Side chains at a nanobody interface with nicotinamide-nucleotide amidase

The starting design was a nanobody (VHH) set against the helices and a sheet edge of nicotinamide-nucleotide amidase from Actinomycetes. Every structure here was predicted, and every binding outcome was computed rather than measured.

Target: MTESDQGAIDWVALLADIALAGGLRVAVAESLTSGLVASAVGAGPEAEDWFAGAIVAYQSSVKERLLGVEPGIDPVSGECAEQLAAGALRVMRADVAVSTTGVGGPDPQDDHPAGTVYLGWAMDGAHGHRALRLNGDPEHILSQTVTEAVRLLLDASVKL

Starting binder: QVQLVESGGGMVQPGGSLRLSCAASGFEDDDEFDSWVRRAPGKGPEWVSTIIQEPDYISYADSVKGRFTISRDNAKNTLYLQMNSLKPEDTALYYCARFSIDPDNPIEDHWGQGTQVTVSS

The predicted pose of the binder on its target:
């Protein structure tokens, strides 16, 4: 199985199919990825029918005020990722939401090495996160984060 | 010890039929979905079909709708692709893939080695 074969699955197209079939609204909250997940998801088929929208929340005050993230939380943590996703779920009135936070590098941030990434997910009555340790330069880390976030959206959406 | 093994490929004339099988072993069950992907000569990979059993969901690429049928026999842990009305453009190496459906756990994807389908006069 080559890397090009793994790229055969258009995760966004599959997400679109699942969301349309289930009548789901999907939302995203982004720190680290700064709108790259929204760009990928929004390019999906018939996105206006299932993609509720995204919030880019880079500053802590925006995370706290808009998405309800706990003041003083470590932004590079599973807990922050979960709260970001829960906030997006609420604000967008979505059925499922995911979030991204972490360190793209090249330098570490607050004792977190580059490639430390957390993805949050949320839906009514359930939530969680994935912890990732990604390698490569900042561009590769961001690209991998986007793919993993879309995949997490799909995985959570299928469970609905 | 996890393994996916495709079979059932071969040569067939246009308009013919083949049934591909993908035997799965070593998997823990039920929170996964399966797909068929193909790679034609000189082209990149192309998604063919996906089946998810909970919730019930089956989807096909436009190029194969009405001609191909994906199915699964849970007792045999085997995925199938029934291919009817085959065309020369269906010539490809066909792979099965299994993807985990569990947002709480790390993503695990598994791929088979592929089975060749050749459609020619």

Numbering runs sequentially along each chain, not by an antibody scheme. The binder's framework met the target's N-terminal end, with R39 pairing with target D5, while CDR2 covered target L14, D17 and I18. Binder F33 in CDR1 and F99 in CDR3 both rested on target W11. The rest of CDR3 reached past target D155 and V158 to target W121 and R130, and its D109 formed a salt bridge with target R151.

1. In silico, F99D+E108Y should greatly lower affinity for the target. Binder F99 had lain against target I9, W11 and R151, whereas E108, also in CDR3, had no lasting contact. The candidate could not be placed reliably, so its contacts were unknown. Putting a carboxylate into a largely nonpolar site was a plausible cause.

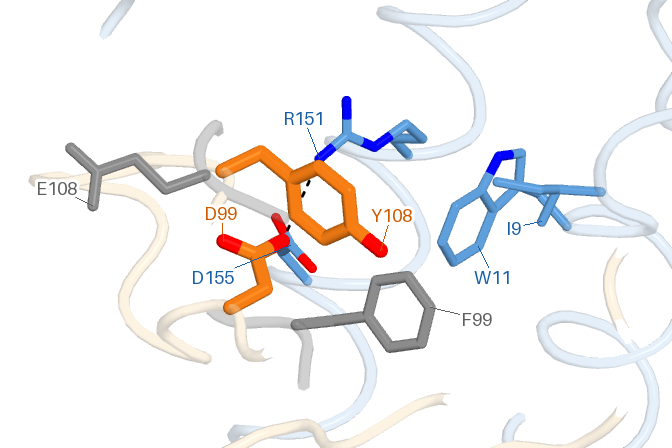
F99D+E108Y near target I9, W11 and R151, with old side chains gray, new ones orange and target residues blue. Each close-up shows one of several predicted models, with close polar atoms joined by dashes; the discussion ignores those that don't recur across predictions.

2. F99Q+D109W, when compared with the starting design, produced much looser predicted binding. The swaps removed both the ring beside target W11 and the charge paired with target R151. Again no dependable model of the complex emerged, and either loss could have been responsible.

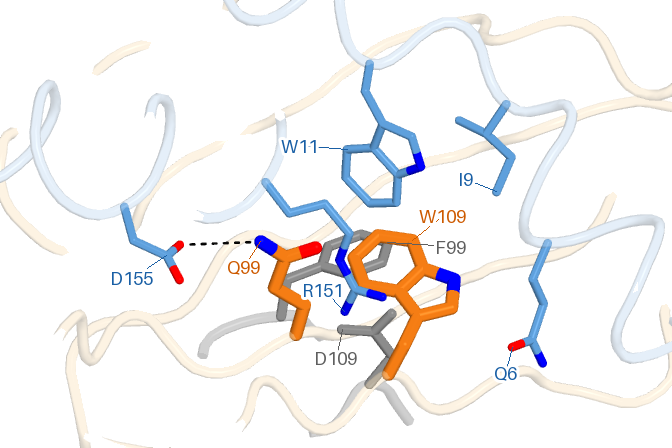
F99Q+D109W with target Q6, I9, W11 and R151.

3. F33Y+I101F+D104N rendered the binder far more potent at binding the target in the prediction. Binder F33 had touched target W11, L14 and L154; tyrosine instead hydrogen-bonded to target R151 and D155. In CDR3, F101 lay on target V158 and K159, where isoleucine had met D155 and V158, and N104 stayed against target W121. A hydroxyl suits charged neighbours and a broad ring can cover a helix surface, though no swap could be credited alone. All three were carried forward.

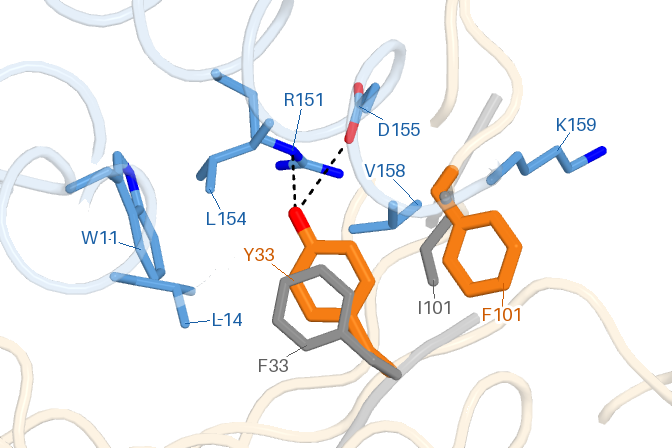
F33Y+I101F with target W11, R151, D155, V158 and K159.

4. Against the target, the P103L+N105R candidate was predicted to perform better than the best design so far. In CDR3, leucine kept proline's contacts with target W121 and A156, extended to target D155 and K159, and added a backbone hydrogen bond to target R130. Binder R105 made a backbone bond to the same residue, which N105 by then only grazed. The loop probably fitted more closely between sheet and helix, although binder Y33 lost its bond to target R151 while regaining target W11. Both swaps were kept.

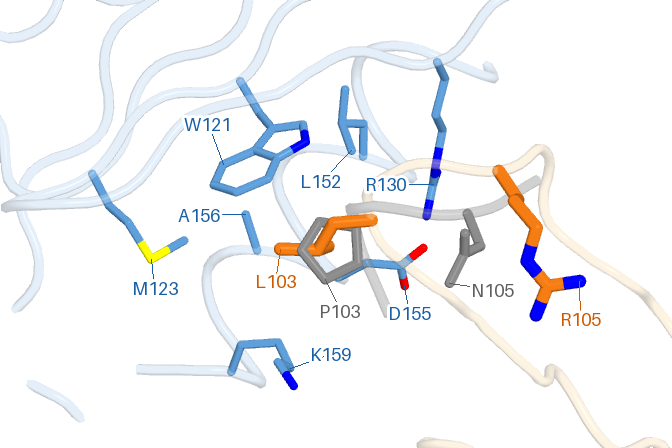
P103L+N105R with target W121, R130, D155, A156 and K159.

5. Once F99Y+N104Y was introduced, the modelled interaction weakened sharply. Binder Y99 preserved the contacts with target I9 and W11. Binder Y104 leaned on target W121 and G128 but lacked asparagine's hydrogen bonds to target W121 and the H129 backbone. Those bonds were the more visible loss, though a cost from the hydroxyl at 99 remained possible.

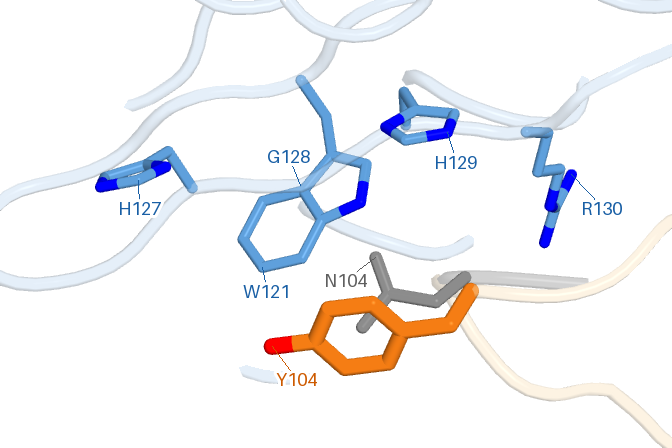
N104Y with target W121, G128 and H129.

6. In silico, F99R+F101M should lower affinity. Binder R99 gave up target I9 and W11 for a salt bridge with target D155, which also brought it near the positive target residues R130 and R151. Binder M101 retained target V158 and made a backbone bond to target K159, but covered less of that helix. Repulsion and reduced packing may have outweighed the new ion pair.

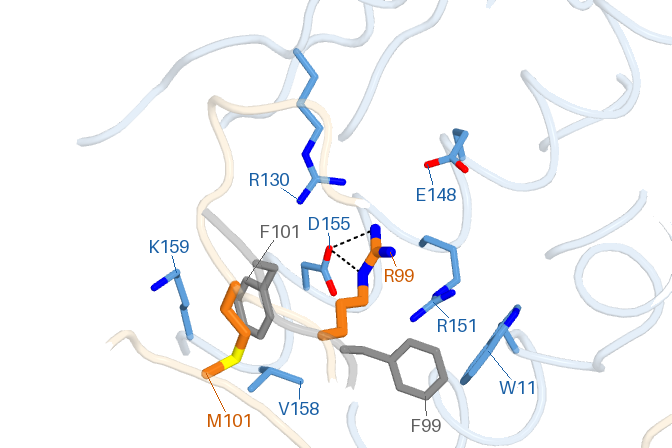
F99R+F101M with target W11, R130, R151, D155 and V158.

7. Y33R+S59A+N104D, compared with the best design so far, produced equivalent predicted binding and was not adopted. Binder R33 replaced a hydrogen bond to target D155 with a salt bridge, but left target W11 and sat near the like charge of target R151. In CDR2, A59 touched target D17, which serine had scarcely reached. Binder D104 preserved asparagine's hydrogen bonds, suggesting that shape mattered more than charge there.

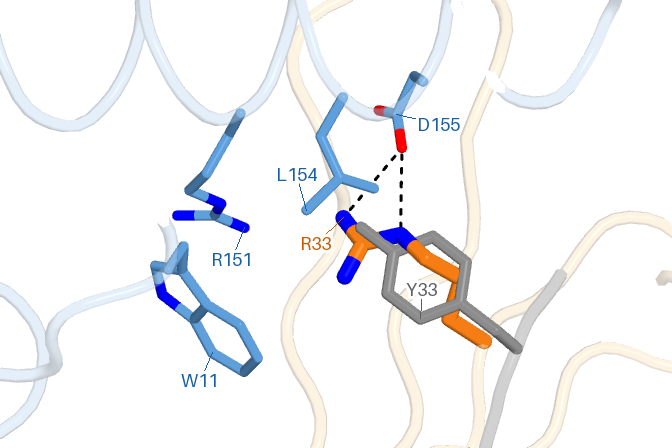
Y33R with target W11, R151, L154 and D155.

8. Y33H+F101N rendered the binder far less potent in computed binding. Histidine still hydrogen-bonded to target D155 but no longer covered target W11 and L154. Binder N101 offered only a backbone bond to target K159 in place of the ring's broad contact. Polar bonds apparently could not make up for the lost nonpolar surface.

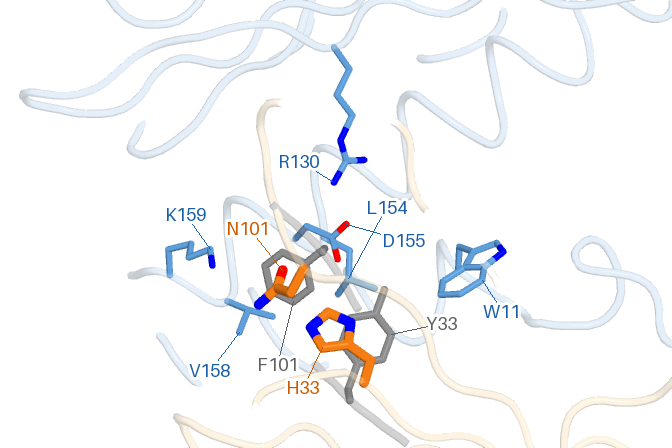
Y33H+F101N with target W11, L154, D155, V158 and K159.

9. Against the target, the F101S+L103F candidate performed far worse in the model than the best design so far. Serine hardly reached the helix that binder F101 had covered. Binder F103 added target M123 and L152, yet its neighbours D102 and N104 lost their bonds to target R130 and H129, respectively. The bulkier residue may have displaced the loop just as position 101 lost its hold.

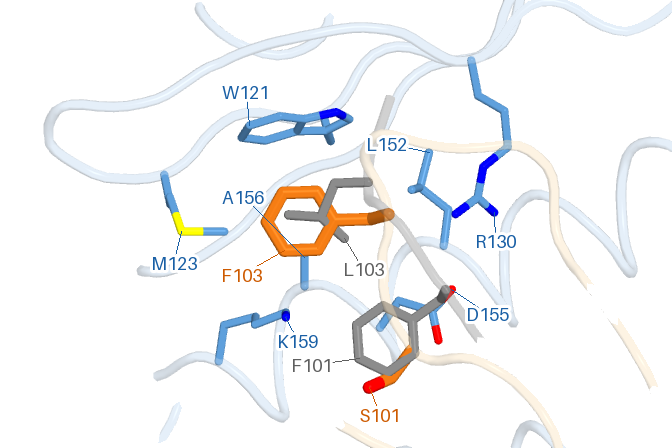
F101S+L103F with target W121, M123, L152, D155 and K159.

10. Once L103A+D109Q was introduced, the predicted interaction became much weaker. Alanine held on to target W121 but fell short of target D155, A156 and K159. Binder Q109 hydrogen-bonded to target Q6, and the salt bridge to target R151 was gone. An underfilled pocket and a missing charge partner were both likely costs.

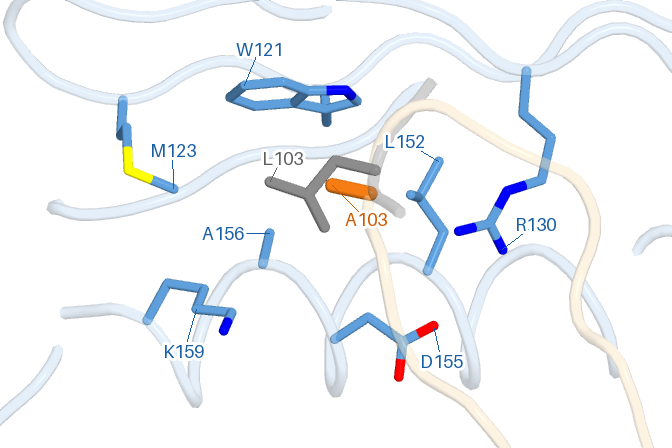
L103A with target W121, D155, A156 and K159.

11. In silico, P55R+L103F+N104V should lower affinity substantially. In CDR2, R55 kept proline's contact with target V158, added target I18, and bonded to the backbone of target S157 and V158. However, binder F103 lost leucine's backbone bonds, V104 could not reproduce asparagine's hydrogen bonds, and R105 lost its bond to target R130. The gains on the helices seemingly did not repay the losses along the sheet.

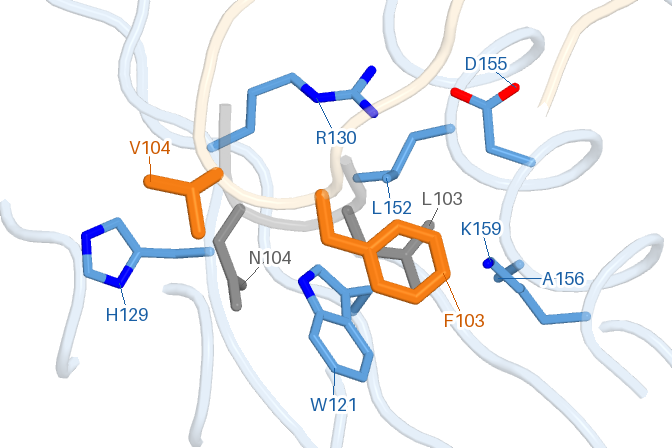
L103F+N104V with target W121, H129, R130 and D155.

12. P55V+F99R+F101M, set against the best design so far, produced much looser computed binding. Binder V55 only brushed target V158, and M101 traded packing on target K159 for a backbone bond. Binder R99 paired with target D155 and kept target W11, but left target I9 and again sat near target R151. The drop exceeded that of candidate 6, which differed only at 55, suggesting that proline served better than valine in this setting.

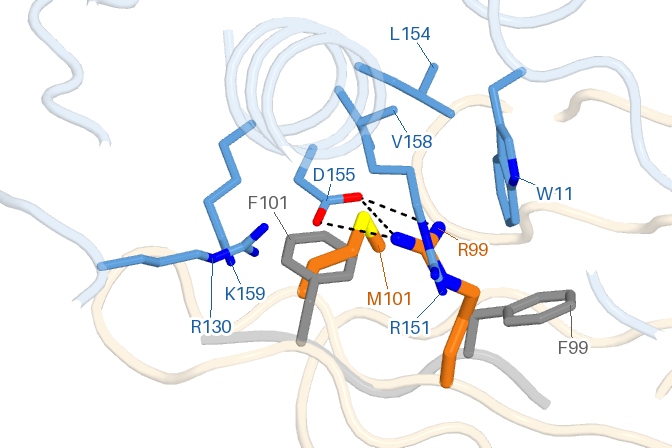
F99R+F101M with target W11, R151, D155, V158 and K159.

13. Y57F+S59K+N104S was predicted to render the binder less potent. In CDR2, F57 kept its packing but lost the hydroxyl's bond to target D17, while K59 gained a salt bridge to that residue and touched target A13 and L14. Binder S104 made no stable contact. Since target D17 still had a partner, losing asparagine's hold on the sheet seemed the likelier cause.

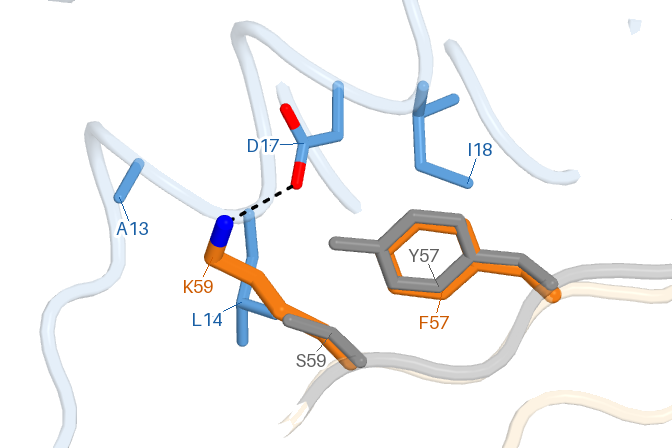
Y57F+S59K with target A13, L14, D17 and I18.

14. Against the target, the S59T+L103H+R105K candidate was computed to perform far worse than the best design so far. Binder T59 gained a hydrogen bond to target D17, and K105 maintained the backbone bond to target R130. Binder H103 lost contact with target D155 and R130, while N104 lost its bond to target H129. A polar ring probably suited the pocket less well than leucine.

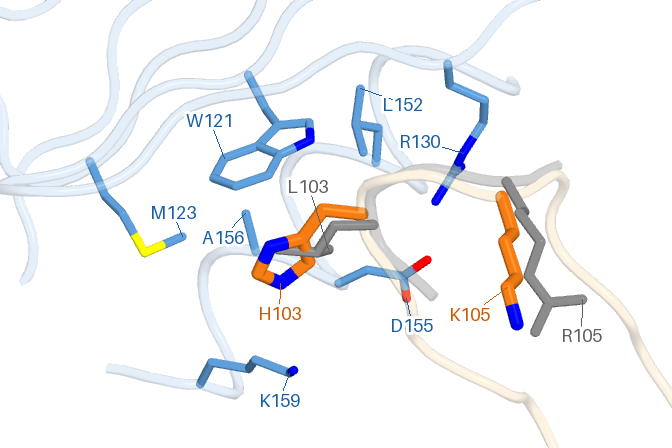
L103H+R105K with target W121, R130, D155, A156 and K159.

15. Once N104Y+D109F was introduced, the modelled interaction weakened greatly. As in candidate 5, binder Y104 touched target W121 without asparagine's hydrogen bonds, and L103 lost its backbone bond to target R130. Binder F109 lay against target E3 and Q6 instead of pairing with target R151. Aromatic bulk appeared to be a poor substitute for these polar contacts.

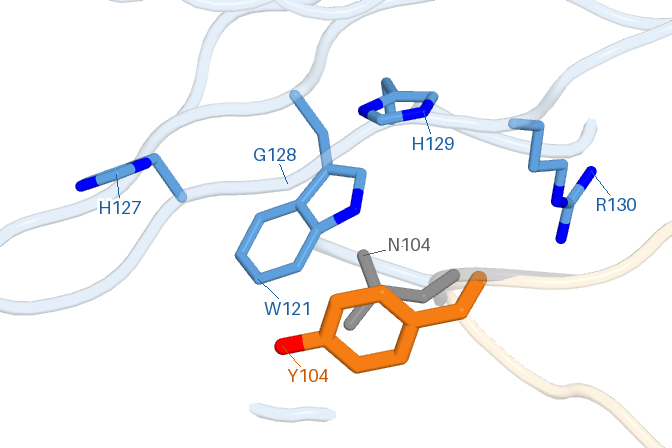
N104Y with target W121, H129 and R130.

16. In silico, P55I+Y57R+I107P should leave affinity about the same. Binder I55 added target I18 to its contact with target V158. Binder R57 turned a hydrogen bond with target D17 into a salt bridge but gave up target L14. In CDR3, P107 rested on target R130 and R151, as isoleucine had. Each position largely kept its role, which may explain the tolerance; the swaps were not carried forward.

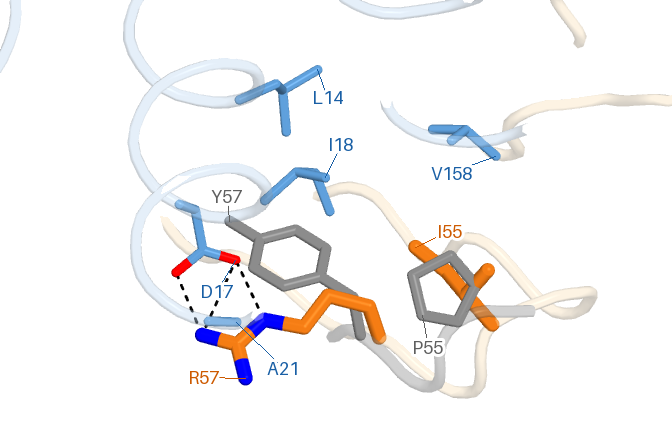
P55I+Y57R with target L14, D17, I18 and V158.

17. F101M+I107S+D109W, compared with the best design so far, produced looser predicted binding. Binder M101 lost target K159, and S107 left target R130 and R151 for a hydrogen bond to target E148. Binder W109 exchanged its salt bridge for contacts with target T2, E3 and Q6. Depriving target R151 of both partners plausibly contributed.

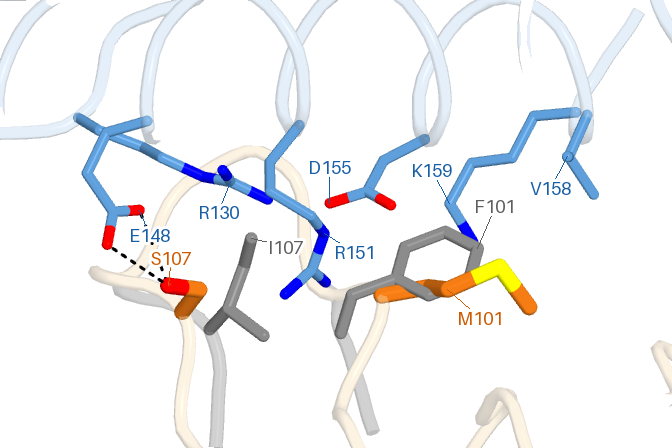
F101M+I107S with target R130, E148, R151, V158 and K159.

The best design overall was candidate 4, carrying F33Y+I101F+P103L+D104N+N105R. It was predicted to bind far better than the start, with a confidently modelled interface.

Final binder: QVQLVESGGGMVQPGGSLRLSCAASGFEDDDEYDSWVRRAPGKGPEWVSTIIQEPDYISYADSVKGRFTISRDNAKNTLYLQMNSLKPEDTALYYCARFSFDLNRPIEDHWGQGTQVTVSS

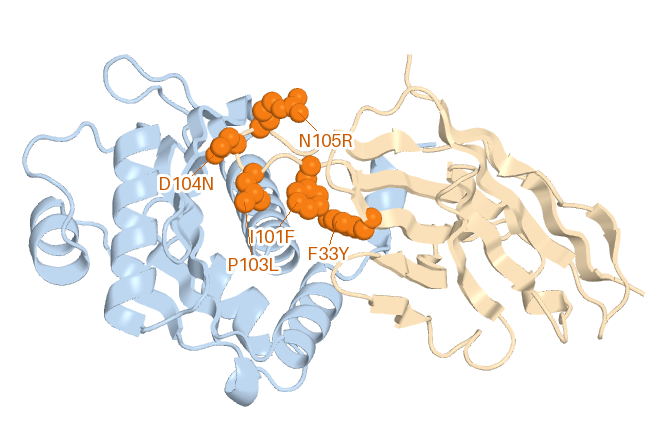
The whole final complex, with the target pale blue, the binder pale orange and side chains that differ from the start as orange spheres.

Because swaps always came in groups, the preferences at single positions are inferences. Along the target's helices, the predictions favored phenylalanine at binder 99 against target I9 and W11, and another at 101 over target V158 and K159. At binder 33 they favored a side chain that both packed and bonded to target D155, as tyrosine and arginine did. Toward the sheet, they favored leucine at 103 between target W121 and the helix, and asparagine or aspartate at 104 to hydrogen-bond with target W121 and H129. Target R151 was best served by aspartate at binder 109 and a nonpolar residue at 107, while CDR2 allowed some variation around target D17 and I18. The predictions disfavored designs with polar or charged replacements at 99, smaller or more flexible residues at 101, alanine or aromatic rings at 103, or swaps that sacrificed the hydrogen bonds at 104 or the salt bridge at 109.